Our target is bL17, a protein of the large subunit of the bacterial ribosome. Its sequence is: MATRRLGRQTGHRMALLRNLAANLFTHGKITTTEAKAKEVARTADKLITLAAKGDLHSRRLVLSFLPDKEVVTKLFDTLGPDYKGREAGASGGRGGRTRIVRKGPRRGDGAPMVILELV

The site is mostly helical, with a loop near the N-terminus, and it mixes basic and hydrophobic side chains. We approach it with a nanobody, numbered sequentially along its chain, that starts as: QVQLQESGGGLVQPGGSLRLSCAASGFTIIPYIMSWVRQAPGEGREWVSSIIVILGLKYYADSVKGRFTIARDNVKNTLYLLMDSLKSDDTAVYYCARNKFTGNDLEVDYWGQGTQVTVSS

Modelled complex:
Amino acid sequence: MATRRLGRQTGHRMALLRNLAANLFTHGKITTTEAKAKEVARTADKLITLAAKGDLHSRRLVLSFLPDKEVVTKLFDTLGPDYKGREAGASGGRGGRTRIVRKGPRRGDGAPMVILELV
Amino acid sequence: QVQLQESGGGLVQPGGSLRLSCAASGFTIIPYIMSWVRQAPGEGREWVSSIIVILGLKYYADSVKGRFTIARDNVKNTLYLLMDSLKSDDTAVYYCARNKFTGNDLEVDYWGQGTQVTVSS
């Protein structure tokens, strides 16, 4: 069967999402457009939820998406347990795991830029 | 043996609705990016929609936004395409596809056999 690419724009967007999520977990923050940051925030939240479960099934699922085993190790060994501890508190773990800080438009195309941070 | 089997196609009038199903066997869909791609007579394949299954994130071609919905049932290991407000331009064979990254490119590594959708008065 001949291999056929998906729409290039959509495939590149998904690859960027993967890489931005990995960078967020590696560095604790990323700078990107507001639209991308919102998408990465939803992605990070779901991946952190899996890491907070911490079981082998959840680890395998996250490995299928994230490109880097070192990032997955940090996520499951450090970040997930930290967030699970917050959820075990009195209120049961509500609230965001990230925040968005607006930076204003970037030079060139004027895209609205933000810093997305783990909190 | 990886297999993707589509069903639910048929003949409908303009403005009608269909639900396509894609039953996956030989793998579970959760770790994958799954897609719908269509091919009209005499045309190349056109990407319709994709879902990052583990995340529930959904993407649509501009031509179908607001009319089509991609969905999945992880327990049944099945992908769906809910098609509303169908137009004659939607007439095509619809394929389910499993995707893989090659570097930064998202490519199809397995295709289903296709199901015919015909929109005609």
């Amino acid at each position: 069967m001949a291999t056929r690419r998906l729409g290039r724009q959509t495939g590149h967007r998904m690859a960027l999402l993967r890489n931005l999520a990995a960078n967020l977990f590696t560095h604790g923050k990323i700078t990107t457009t507001e639209a991308k940051a919102k998408e990465v925030a939803r992605t990070a939240d779901k991946l952190i939820t899996l890491a907070a479960k911490g079981d082998l099934h959840s680890r395998r699922l996250v490995l299928s998406f994230l490109p880097d085993k070192e990032v997955v190790t940090k996520l499951f060994d450090t970040l997930g347990p930290d967030y699970k501890g917050r959820e075990a508190g009195a209120s049961g773990g509500r609230g965001g795991r990230t925040r968005i800080v607006r930076k204003g438009p970037r030079r060139g195309d004027g895209a609205p830029m933000v810093i997305l941070e783990l909190v | 043996q990886v297999q993707l089997q589509e069903s639910g196609g048929g003949l409908v009038q303009p403005g009608g609705s269909l639900r396509l199903s894609c039953a996956a066997s030989g793998f579970t869909i959760i770790p994958y990016i799954m897609s719908w791609v269509r091919q009209a007579p005499g045309e190349g394949r056109e990407w319709v929609s994709s879902i990052i299954v583990i995340l529930g994130l959904k993407y649509y071609a501009d031509s179908v936004k607001g009319r089509f919905t991609i969905a999945r049932d992880n327990v049944k290991n099945t992908l769906y395409l809910l098609m509303d407000s169908l137009k004659s331009d939607d007439t095509a064979v619809y394929y389910c596809a499993r995707n893989k990254f090659t570097g930064n490119d998202l490519e199809v590594d397995y295709w289903g056999q296709g199901t015919q959708v015909t929109v005609s008065s």

Everything said here about binding, structures and outcomes alike, comes from computation rather than measurement.

Round one makes two substitutions in the nanobody, P31R in CDR1 and N99W in CDR3, and the calculation disfavors them. Pro31 has a backbone hydrogen bond to target Ser64, whereas Arg31 only grazes that serine and nearby Arg60, whose like charge may repel it. Neither residue at position 99 holds a steady contact. The starting design remains the current lead.

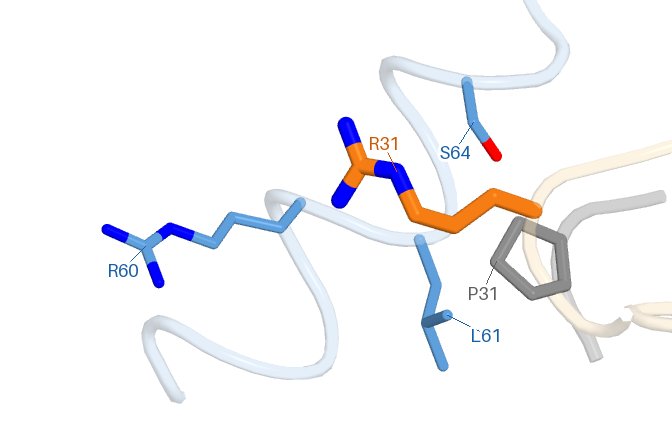
P31R beside target Arg60, Leu61 and Ser64, with the old side chain gray, the new one orange and the target's residues blue. The close-ups each come from a single predicted structure, whose polar contacts are dashed; the text counts only contacts that most of the models share.

Round two pairs P31A with I54M in CDR2, and the modelled interface improves. Ala31 keeps the backbone bond to target Ser64. Met54 still lies against target Leu61 but trades Leu50 for Phe65, perhaps because a flexible chain fits well against that ring. Both substitutions are carried forward.

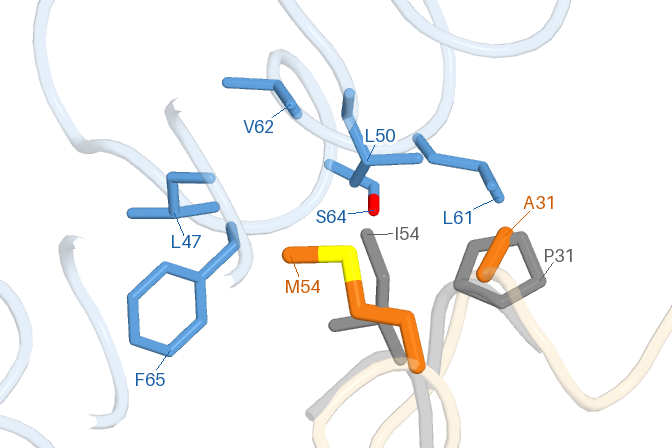
I54M and P31A near target Leu50, Leu61, Ser64 and Phe65.

Next come G56D in CDR2 and L106V in CDR3, which the calculation favors. Position 56 has no lasting contact before or after. The shorter Val106 keeps target Gly11 and Met14 and adds Leu6, while the binder's Phe101 now reaches target Phe65. A smaller residue may let CDR3 settle closer. This becomes the current lead.

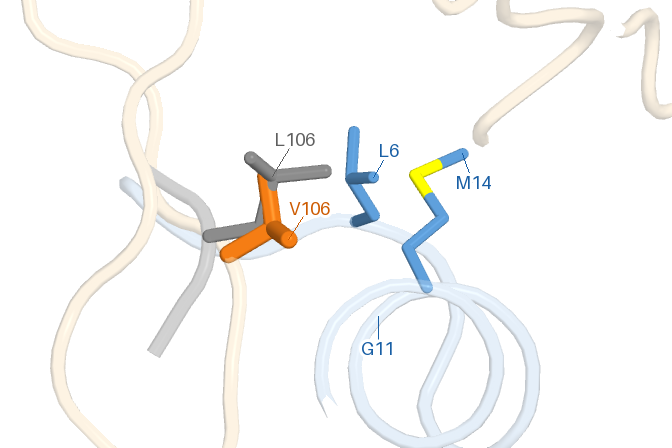
L106V with target Leu6, Gly11 and Met14.

With E107Q and V108H in CDR3, the modelled interface is about as good as before. Gln107 gives up glancing contacts with target Arg4 and Arg5. Val108 rests on Arg4 and pairs with its backbone, whereas His108 leans on target Leu6. The exchange may roughly balance, and the current lead stands.

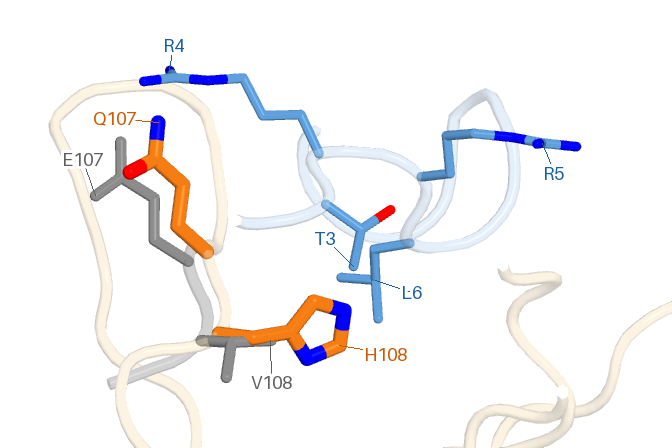
V108H and E107Q along target Thr3, Arg4, Arg5 and Leu6.

Round five tries I30R in CDR1 with N99Y, and the modelled interface deteriorates. Arg30 touches target Leu61 as isoleucine does, but brings a charge to a greasy spot. Tyr99 merely skims the target's N-terminal loop, much like asparagine, and the binder's Val106 loses target Met14. Neither substitution is kept.

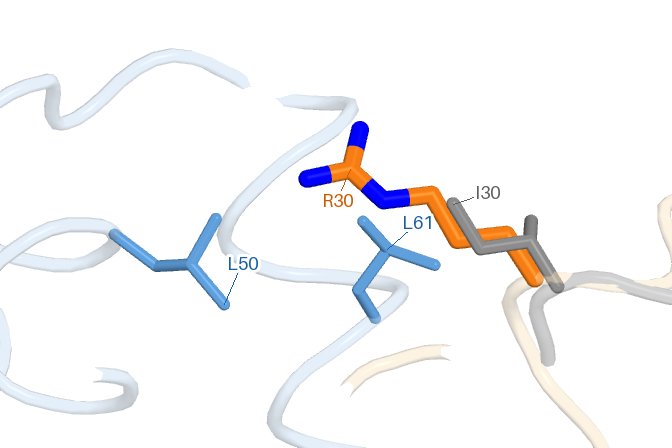
I30R next to target Leu50 and Leu61.

I30V and F101S, in round six, are strongly disfavored by the calculation. The variant cannot be placed reliably on the target, so we have no new contacts to read. In the current lead, Ile30 touches target Leu61, and Phe101 in CDR3 spans target Met14, Ala15, Arg18 and Phe65. Serine is unlikely to fill that space.

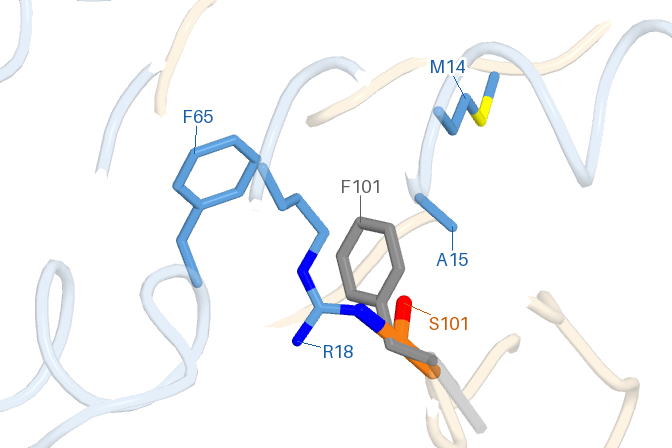
F101S among target Met14, Ala15, Arg18 and Phe65.

What about F101Y with N104D? The modelled interface deteriorates. Tyr101 retains target Met14, Ala15 and Arg18 but loses Phe65, possibly because its hydroxyl suits that nonpolar corner poorly. Asp104 replaces several faint contacts with a backbone hydrogen bond to target His12, yet the pair is set aside.

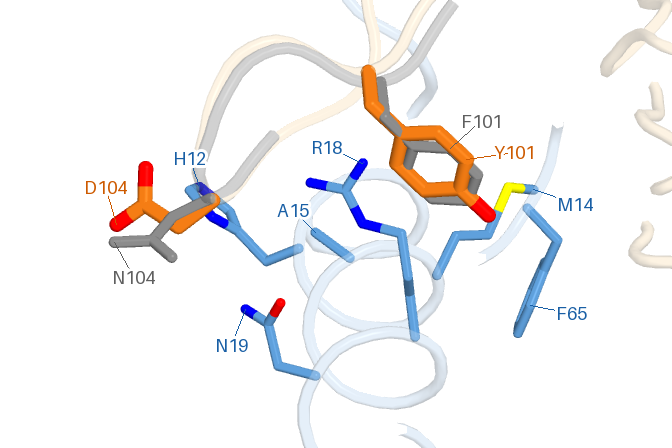
F101Y and N104D with target His12, Met14, Ala15, Arg18 and Phe65.

Round eight combines L55W in CDR2 with D105T in CDR3, and the calculation disfavors it heavily. Trp55 keeps target Thr43, Lys46 and Phe65 and adds Leu47, but the binder's Ile52 and Met54 both lose Phe65, which suggests crowding. Meanwhile, neutral Thr105 forfeits aspartate's salt bridge to target Arg5 and its close contact with His12.

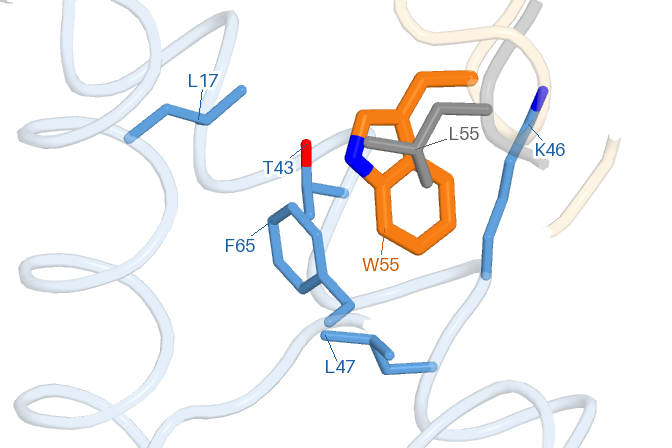
L55W against target Thr43, Lys46, Leu47 and Phe65.

M54I and V106L restore two starting residues in round nine, and the modelled interface deteriorates. Ile54 loses target Phe65, and Leu106 loses target Leu6. The binder's Phe101 also parts from Phe65, although its Leu55 picks up target Leu47. Met54 and Val106 therefore stay, supported as a pair.

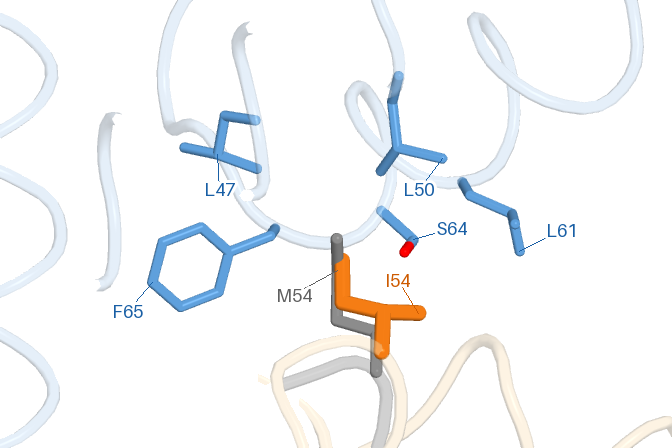
M54I near target Leu47, Leu50, Leu61 and Phe65.

Round ten, V106F with E107V, is disfavored by the calculation. Phe106 holds target Gly11 and Met14 but not Leu6, and Val107 drops the light touch on target Arg4 and Arg5. As with leucine at 106, the binder's Phe101 loses target Phe65, so extra bulk here may shift CDR3.

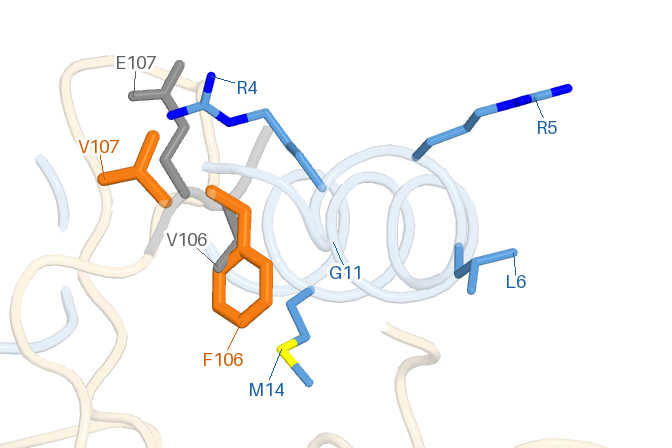
V106F and E107V with target Arg4, Arg5, Leu6, Gly11 and Met14.

In round eleven we have A31L and M54P, and the modelled interface improves. Where Ala31 offers a backbone bond to target Ser64, Leu31 lays its side chain across Arg60, Leu61 and Ser64. Pro54 keeps target Leu61 and gives up Phe65. Nearby, the binder's Leu55 moves from target Thr43 to Leu47, and its Leu57 gains Thr43 and Lys46, so proline may be reshaping CDR2. Both substitutions enter the current lead.

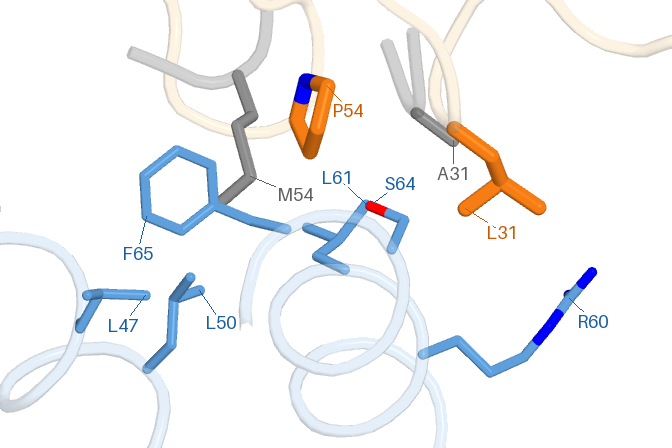
M54P and A31L facing target Arg60, Leu61, Ser64 and Phe65.

Then come F101I and V106L, with which the modelled interface deteriorates sharply. Ile101 keeps target Ala15 and Arg18 but loses Met14 and Phe65, while Leu106 loses target Gly11. New contacts elsewhere, with target Leu6 and His12, do not compensate. A branched chain seems a poor substitute for the flat ring, though both substitutions may contribute.

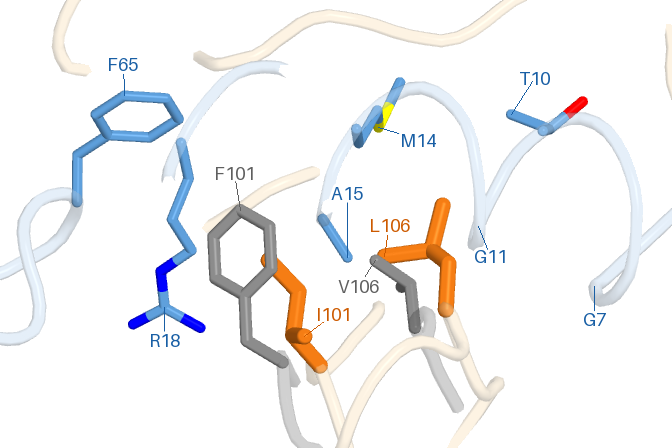
V106L and F101I among target Gly11, Met14, Ala15, Arg18 and Phe65.

Round thirteen brings P54I and D105E, which the calculation strongly disfavors. Ile54 adds target Leu50, but the binder's Leu57 lets go of target Thr43 and Lys46. In the current lead, Asp105 nestles against target Gly11 and His12 and hydrogen-bonds to the His12 backbone. Glu105 only brushes target Ala15, which suggests that length matters even when charge is preserved.

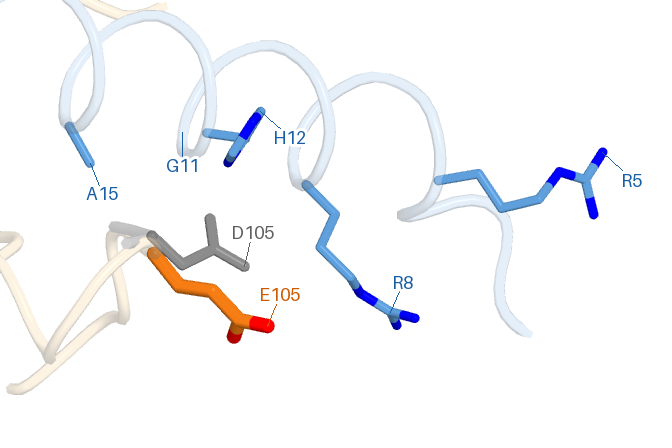
D105E beside target Arg5, Gly11, His12 and Ala15.

Now take L55F with F101L: this pair is disfavored by a wide margin. No trustworthy arrangement of the complex emerges, so contacts cannot tell us why. We can say that Leu55 normally sits against target Lys46, Leu47 and Phe65, and that the binder's Phe101 also meets Phe65. Reshaping both may spoil the fit around that ring.

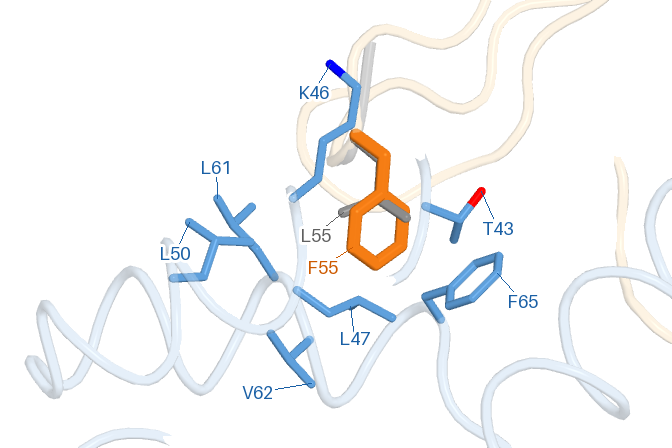
L55F, laid onto the earlier design's pose, with target Thr43, Lys46, Leu47 and Phe65.

With I33Y in CDR1 and D105H, the modelled interface deteriorates greatly. Tyr33 contacts target Met14 just as isoleucine does. His105, however, lacks the bond to the target's His12 backbone and only skims that helix, perhaps because the ring cannot tuck in as aspartate does. The binder's Phe101 also loses target Phe65.

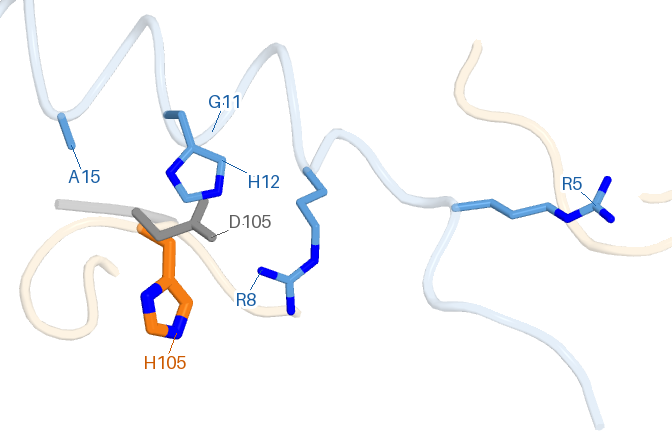
D105H near target Gly11, His12 and Ala15.

Round sixteen tests L31D and D105G, and the calculation disfavors them severely. Asp31 keeps only a faint touch on target Leu61 and Ser64, plausibly because a short, charged group covers that surface less well than leucine. Gly105, with no side chain, loses the bond to target His12. Further along CDR3, Glu107 and Val108 lose their hold on target Arg4.

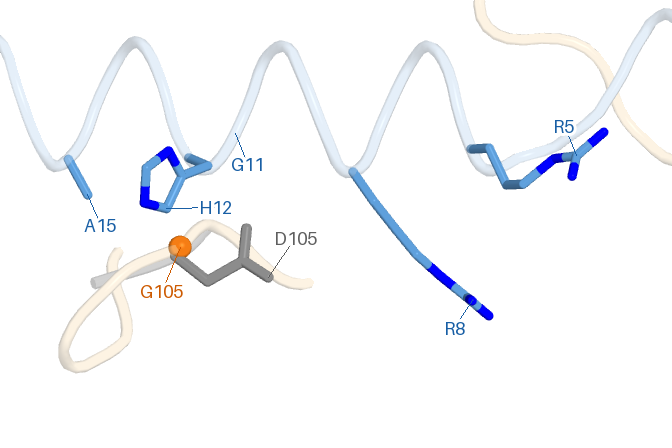
D105G with target Arg5, Arg8, Gly11, His12 and Ala15.

The best design overall is therefore the one from round eleven, carrying P31L, I54P, G56D and L106V relative to the start. The calculation favors it far above the starting nanobody, and its interface is predicted with confidence. Its sequence is: QVQLQESGGGLVQPGGSLRLSCAASGFTIILYIMSWVRQAPGEGREWVSSIIVPLDLKYYADSVKGRFTIARDNVKNTLYLLMDSLKSDDTAVYYCARNKFTGNDVEVDYWGQGTQVTVSS

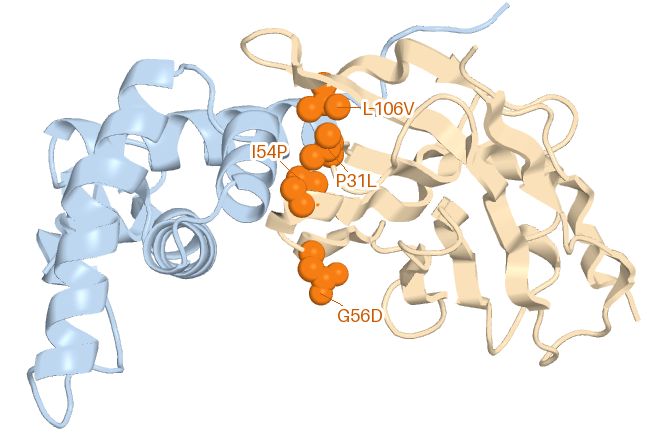
The final complex, with the target pale blue, the binder pale orange and the side chains that differ from the start as orange spheres.

So what does this target want? Since substitutions come in pairs, each preference is an inference. The predictions favor hydrophobic cover from CDR1 and CDR2: Ile30, Leu31 and Pro54 around target Leu61, Ile33 and Ile52 on target Met14, and Leu55 and Leu57 around target Lys46. In CDR3 they favor phenylalanine at 101, bridging target Met14 and Phe65, a short aspartate at 105 against target His12, and a compact valine at 106. They argue against charge at binder positions 30 and 31, aromatic bulk at 55, larger residues at 106, and even conservative replacements for Phe101 or Asp105.